Scientist: The target is a carboxypeptidase regulatory-like domain-containing protein from Rugamonas rubra: MSSWRRLCGSLLMMLPLAAAAEPPAIGAFVSGGIGLDGREEMLAQRGQYNLRLSFAMRGSGEYLGAVAVEIRDAAGRPVLSAPADGPWFYARLAPGSYQVIATADGREQRRPARVAARGASELVFYWSDK

The starting design is a 90-residue minibinder: GFWSLLQFAYDMAERMLRELRRQAEAGDAEAAELLAAGERLYARLRAQKKITREELERYIRQFLQFMRDSGNPALQELYRREQAEFDRYQ

Predicted complex (target, then binder):
Amino acid sequence: MSSWRRLCGSLLMMLPLAAAAEPPAIGAFVSGGIGLDGREEMLAQRGQYNLRLSFAMRGSGEYLGAVAVEIRDAAGRPVLSAPADGPWFYARLAPGSYQVIATADGREQRRPARVAARGASELVFYWSDK
Amino acid sequence: GFWSLLQFAYDMAERMLRELRRQAEAGDAEAAELLAAGERLYARLRAQKKITREELERYIRQFLQFMRDSGNPALQELYRREQAEFDRYQ
Repeated sequence: MSSWRRLCGSLLMMLPLAAAAEPPAIGAFVSGGIGLDGREEMLAQRGQYNLRLSFAMRGSGEYLGAVAVEIRDAAGRPVLSAPADGPWFYARLAPGSYQVIATADGREQRRPARVAARGASELVFYWSDK
Repeated sequence: GFWSLLQFAYDMAERMLRELRRQAEAGDAEAAELLAAGERLYARLRAQKKITREELERYIRQFLQFMRDSGNPALQELYRREQAEFDRYQ
């Protein structure tokens, strides 16, 4: 009886947990939150991301297409640039200071964000139909 | 506002698809055919990178018509509730 059977048994017990627990890489993002399924998927993931953006429209009216997101570090270098797939955009960034730039229907908003070593920063961007 | 209407459209489509999926998994072949058709309609909505309010309302009406004309009692019940909610956006 070789020792390989005992090692394989132990590794099988550990592999599913390690795969399920792997945090996203620095610079990774997810976006969504449209519909029942979309909201459930984003809520299940939000704890793994330390910068969380929400996009909202005040009042009735104008269609907002995809929100364009750009995040720049303190040196002004872009570290993330992507369209949002819904009202929520979650990113995992290194601790530091950032400028978050969100553009909807040609209307740009810029907000500073600080990402700490622990916890998460949350920002809400509002557009009106004016 | 507009985000609320977009969420309603997606939620309505998903409530319809969840019901059809439940029926198909229970062995209802007619529900499985309706599910495939409903999934194609939902995929068209989801593919819209940019959609006006008028275009979105047309999709909502297509889903409502699909439920109403389905011959499926659960979907016709869902139609009545979804139509009443959509009327609140008018």

Where do they meet?

Colleague: The binder's first helix lies along target residues Gly33 to Arg39, a loop leading into a helix, and also touches the target loop around Tyr63. All structures and outcomes here are computed predictions, untested by experiment.

Scientist: The first step makes binder substitutions Phe2→Val and Glu14→Arg. Phe2 touches target Gly61 to Tyr63, while Glu14 hydrogen-bonds to the backbone of target Leu36 and Asp37. What happens?

Colleague: Predicted affinity decreases sharply, and no reliable pose emerges. Arginine could complement Asp37's charge but cannot accept backbone hydrogen bonds, which may matter here, though either substitution could be responsible.

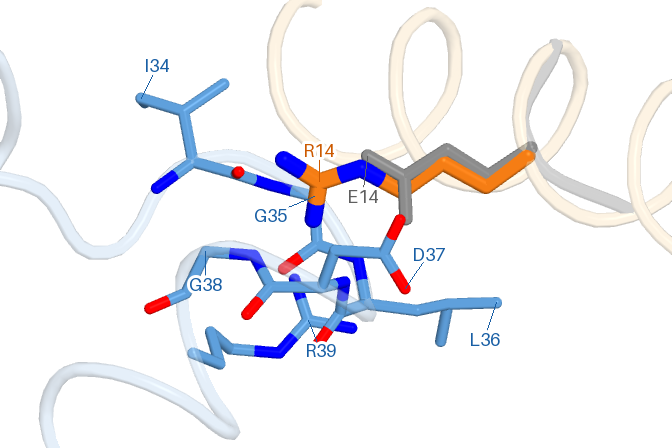
Glu14→Arg laid onto the earlier pose near target Ile34 to Arg39, with the old side chain gray, the new orange and target residues blue. Only one of the repeated predictions is pictured each time, with dashes for its possible hydrogen bonds; the discussion ignores those that don't recur across predictions.

Scientist: What about Glu14→Arg with Tyr59→Phe? Binder Tyr59 has no stable target contact.

Colleague: This is expected to be a much weaker binder, again without a clear pose. Suspicion falls on the shared substitution.

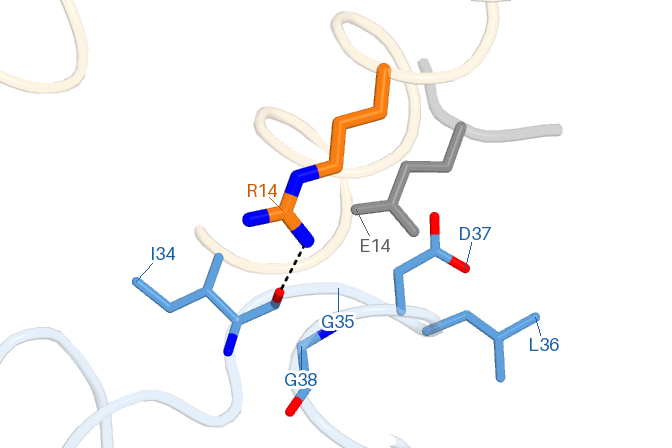
Glu14→Arg beside target Ile34 to Gly38.

Scientist: And Glu14→Arg with Ser4→Asp, at another position lacking stable contact?

Colleague: The pair is predicted to be very harmful, leaving the placement uncertain. Three different partners now suggest that the starting design tolerates Arg14 poorly.

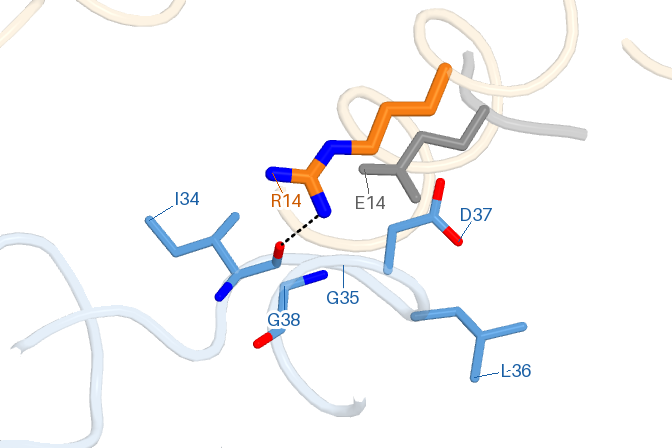
Glu14→Arg with target residues Ile34 to Gly38.

Scientist: Next come Glu14→His and Arg15→Tyr. Binder Arg15 only grazes target Leu36.

Colleague: They are predicted to diminish binding greatly, with no dependable pose. Histidine may fail to reproduce glutamate's backbone bonds, although Tyr15 could contribute.

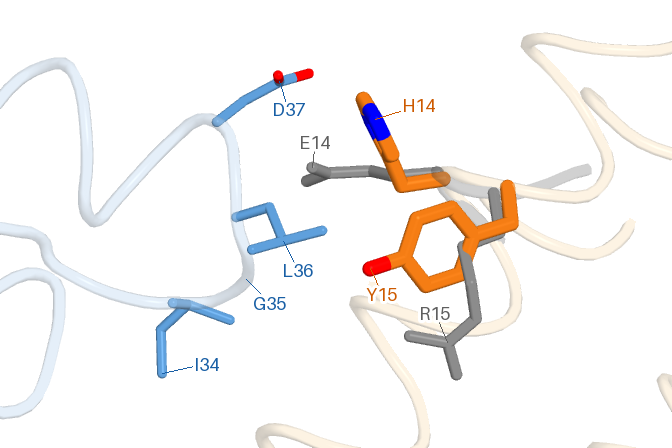
Glu14→His and Arg15→Tyr near target Ile34 to Asp37.

Scientist: How about Lys50→Tyr and Arg53→Ile? Lys50, in a binder loop, brushes target Tyr63, and Arg53, in the third helix, has no lasting contact.

Colleague: Predicted affinity decreases. The binder shifts, with Ile53 against target Glu62 and Leu64 and Tyr50 without a regular partner. The added packing apparently cannot offset the other changes.

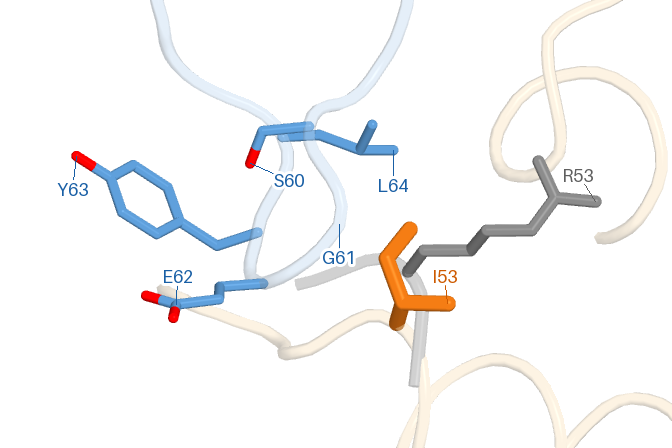
Arg53→Ile beside target Ser60 to Leu64.

Scientist: Now Asp11→Val and Lys49→Trp. Asp11 hydrogen-bonds to target Leu36's backbone and forms a salt bridge with target Arg39. Lys49 lightly touches target Tyr63 and Gly65.

Colleague: The variant is expected to be a far weaker binder and cannot be placed reliably. Valine can make neither polar interaction, a plausible cause, but the bulky tryptophan is not cleared.

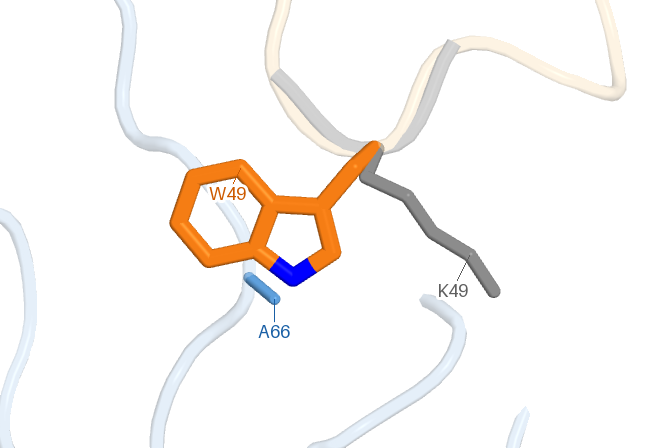
Lys49→Trp laid onto the earlier pose near target Ala66.

Scientist: What of Gln7→Leu with Asp11→Glu? Gln7 hydrogen-bonds to target Arg39 and the backbone of target Gly33 and Gly35.

Colleague: Predicted affinity decreases steeply, with no convincing pose. Leucine's side chain cannot hydrogen-bond, and glutamate keeps the charge but may reach too far.

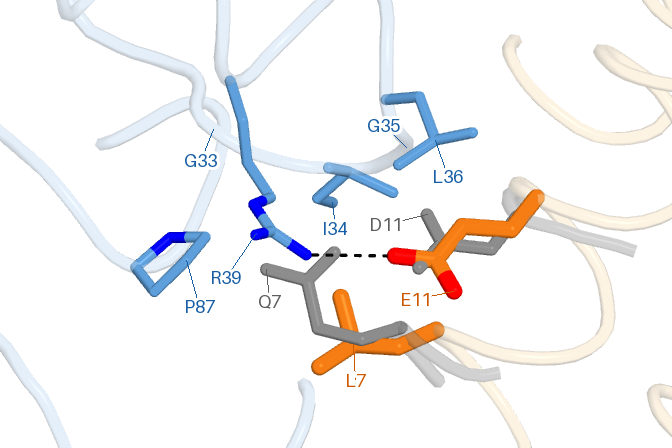
Gln7→Leu and Asp11→Glu near target Gly33 to Leu36, Arg39 and Pro87.

Scientist: And Trp3→Phe with Asp11→Thr? Trp3 rests against target Ala56, Met57, Leu64 and Pro87.

Colleague: That is predicted to be very harmful. In a shifted pose, Phe3 meets target Ile34, Gly86 and Pro87, while Thr11 touches Leu36 without the backbone bond or salt bridge. Both the smaller ring and the missing carboxylate could matter.

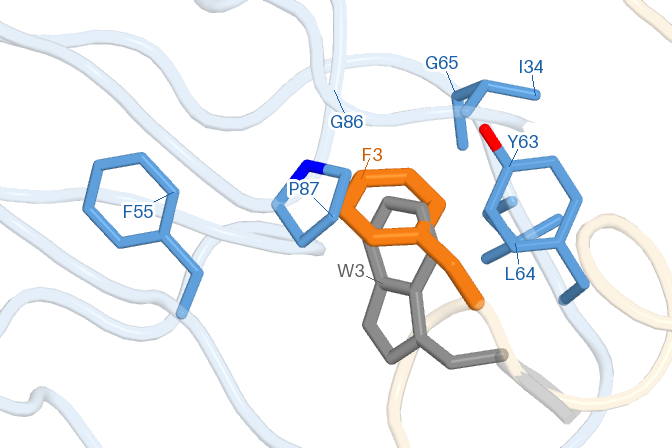
Trp3→Phe among target residues including Ile34, Leu64, Gly86 and Pro87.

Scientist: The next step combines Phe2→Val and Ser4→Asp. Of the old residues, only Phe2 consistently touches the target, at Gly61 to Tyr63.

Colleague: This is predicted to boost binding and becomes the best design so far. Val2 contacts target Gly61 and Leu64, while Asp4 has no stable partner. Binder Leu6 gains contact with target Leu64, binder Tyr10 reaches target Gly35, and binder Ile51 bonds backbone to backbone with Leu64. The smaller valine may allow closer seating, but neither substitution is tested alone.

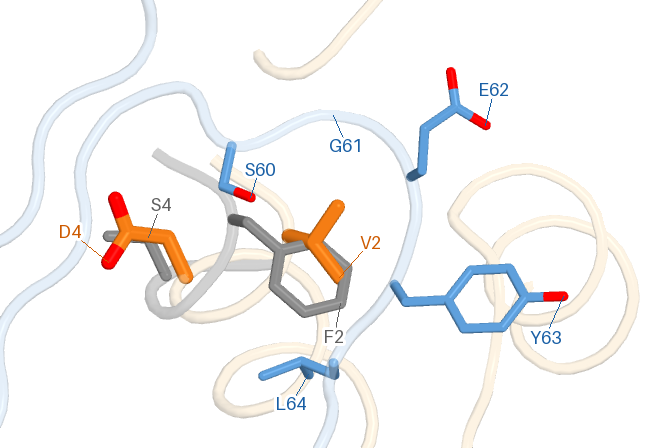
Phe2→Val and Ser4→Asp with target Ser60 to Leu64.

Scientist: Keeping those, what do Glu14→Arg and Tyr59→Phe do? Glu14 still holds the target backbone at Leu36 and Asp37, and Tyr59 remains unengaged.

Colleague: Predicted affinity decreases. The binder moves, Arg14 hydrogen-bonds to target Ile34's backbone, and Phe59 stays unengaged. Binder Trp3 and Leu6 gain target Tyr63, but Val2 and Trp3 lose target Leu64, and Trp3 loses target Met57. Those losses may outweigh the gains.

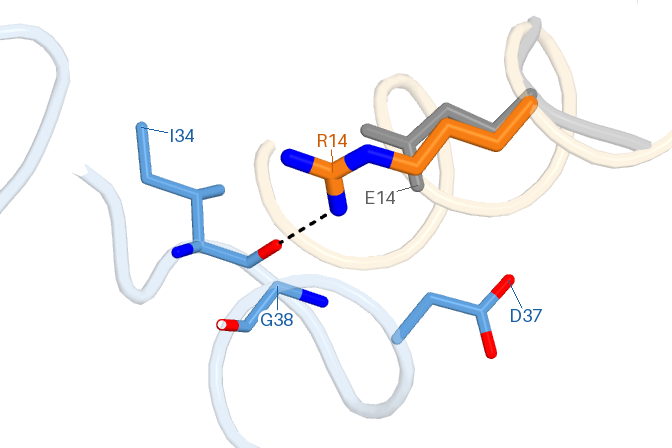
Glu14→Arg near target Ile34, Asp37 and Gly38, with the old binder laid onto the new pose.

Scientist: Suppose Glu14→Arg comes with Ile51→Trp, replacing the residue bonded to target Leu64's backbone?

Colleague: This is expected to be a stronger binder, and both substitutions join the best design so far. The pose changes, and Arg14 bonds to target Ile34's backbone, touches target Asp37 and forms a salt bridge with target Glu41. Binder Trp3 trades target Met57 and Leu64 for Glu62 and Tyr63. A positive charge plausibly suits the acidic target helix, yet Arg14 is favored only alongside Trp51. That tryptophan has no stable target contact, so its role is unexplained.

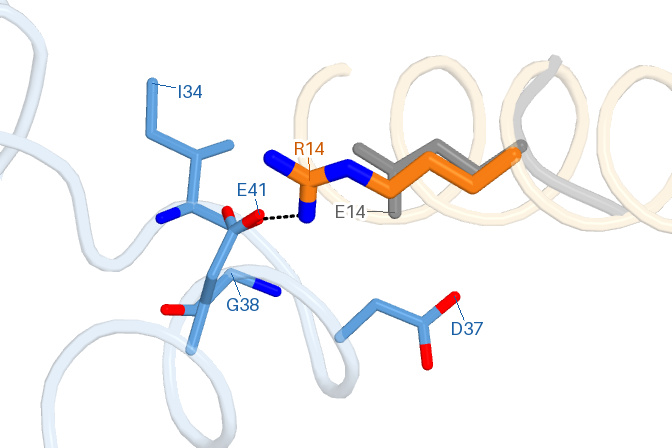
Glu14→Arg near target Ile34, Asp37, Gly38 and Glu41, with the old binder laid onto the new pose.

Scientist: From there, what about Tyr59→Phe and Tyr79→His? Neither tyrosine consistently touches the target.

Colleague: They are predicted to be harmless but bring no clear gain, so neither is kept. Both positions remain unengaged. Binder Arg14 loses its bridge to target Glu41, suggesting that this bridge is dispensable.

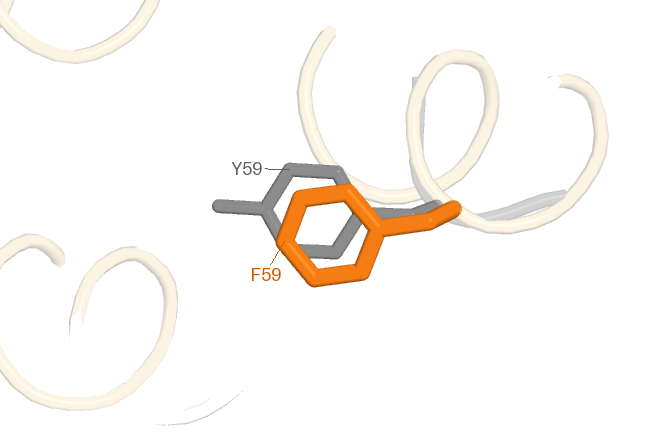
Tyr59→Phe, with no target residue close enough to draw.

Scientist: Next are Gln7→Arg and Lys49→Ala. Gln7 touches target Gly35 and hydrogen-bonds to target Arg39. Lys49 now pairs backbones with target Ala66 and forms a salt bridge with target Asp85.

Colleague: They are predicted to diminish binding severely, and the pose becomes uncertain. Arg7 may repel Arg39, while alanine cannot pair with Asp85's charge.

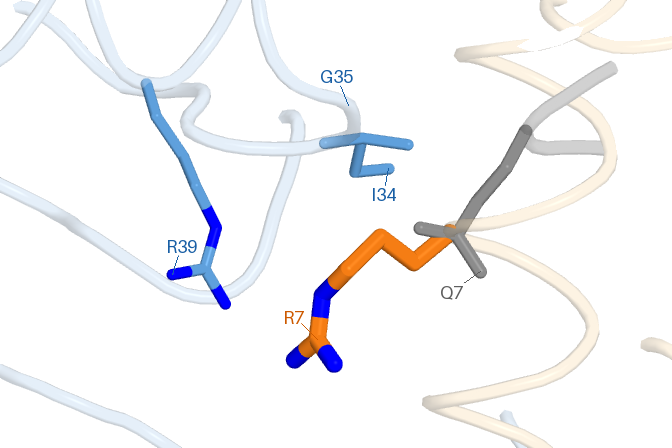
Gln7→Arg near target Ile34, Gly35 and Arg39.

Scientist: What about Gln7→Asn with Tyr10→Ser? Tyr10 lies against target Ile34.

Colleague: Predicted affinity decreases. Asn7 bonds to target Gly35's backbone but misses Arg39, and Ser10 scarcely reaches Ile34. Both side chains may be too short.

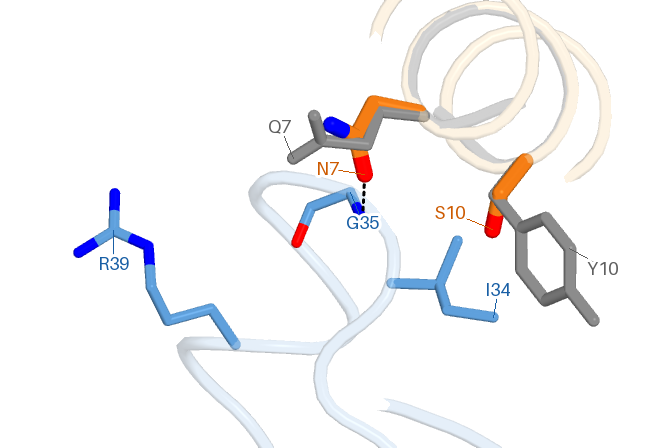
Gln7→Asn and Tyr10→Ser near target Ile34, Gly35 and Arg39.

Scientist: And Arg14→Lys with Lys49→Met? Arg14 engages target Ile34, Asp37 and Glu41, and Lys49 engages target Ala66 and Asp85.

Colleague: This is expected to be a much weaker binder, with no trustworthy pose. Lysine lacks arginine's reach and multiple donor nitrogens, and methionine removes the charge facing Asp85. Either could explain it.

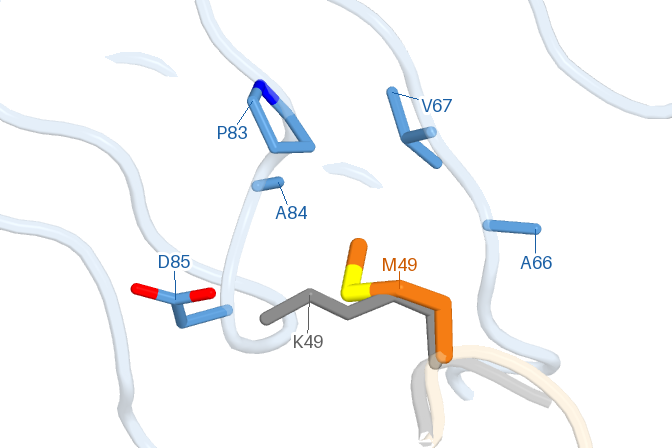
Lys49→Met laid onto the earlier pose near target Ala66, Val67 and Pro83 to Asp85.

Scientist: What if Arg14→Lys accompanies Asp11→His? Asp11 now bonds to the backbone of target Leu36 and Asp37, close to Asp37's like charge.

Colleague: The pair is predicted to be very harmful, and no clear placement remains. Relieving repulsion may matter less than keeping a compact hydrogen-bond acceptor, though Lys14 is also suspect.

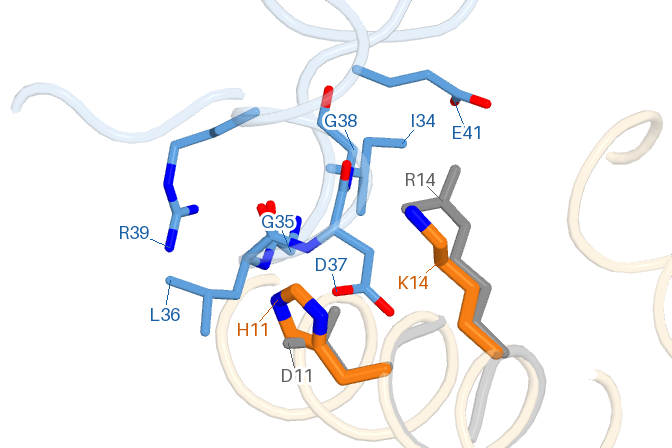
Asp11→His and Arg14→Lys laid onto the earlier pose near target Ile34 to Arg39 and Glu41.

Scientist: How do Leu6→Ile and Tyr10→Val fare? Both old residues sit against target Ile34.

Colleague: Predicted affinity decreases greatly, without a reliable pose. Both replacements branch near the backbone, which may destabilize the helix or cover Ile34 poorly.

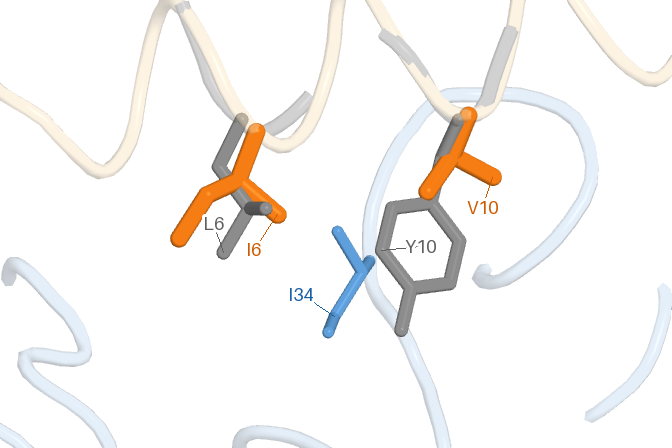
Leu6→Ile and Tyr10→Val laid onto the earlier pose beside target Ile34.

Scientist: Which design is best overall?

Colleague: The one carrying Phe2→Val, Ser4→Asp, Glu14→Arg and Ile51→Trp. It is expected to be a far stronger binder than the start, with a confidently modelled interface. Its sequence is: GVWDLLQFAYDMARRMLRELRRQAEAGDAEAAELLAAGERLYARLRAQKKWTREELERYIRQFLQFMRDSGNPALQELYRREQAEFDRYQ

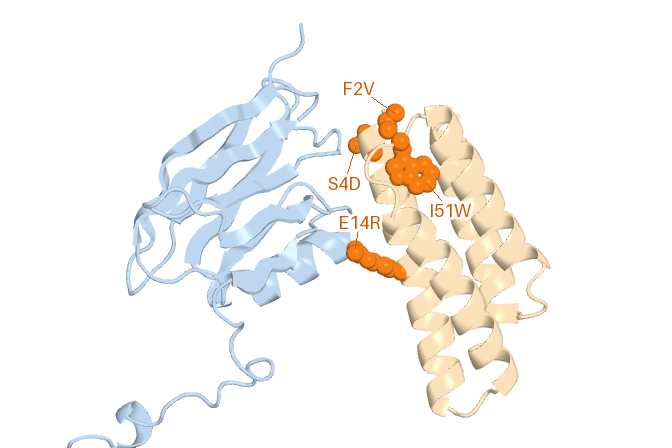
The final complex, with the target pale blue, the binder pale orange and side chains that differ from the start as orange spheres.

Scientist: So what does this target want from a binder?

Colleague: The predictions favor a helix that surrounds target Ile34 with large hydrophobic side chains, here Trp3, Leu6 and Tyr10. They favor glutamine at binder position 7 to reach target Arg39, and aspartate at 11 to accept hydrogen bonds from the target backbone. Positive charges complete the interface, with binder Arg14 and Arg18 meeting target Glu41 and Asp37, and binder Lys49 and Lys50 meeting target Asp85 and Asp105.

Context matters, since Val2 and Asp4 are favored together, and Arg14 only in the design that also has those two and Trp51. The predictions discourage shrinking the aromatics at 3 and 10, replacing Gln7 or Asp11, putting lysine or histidine at 14, and removing the charges at 49 and 50. Because every step changes two residues, each single-position preference remains an inference.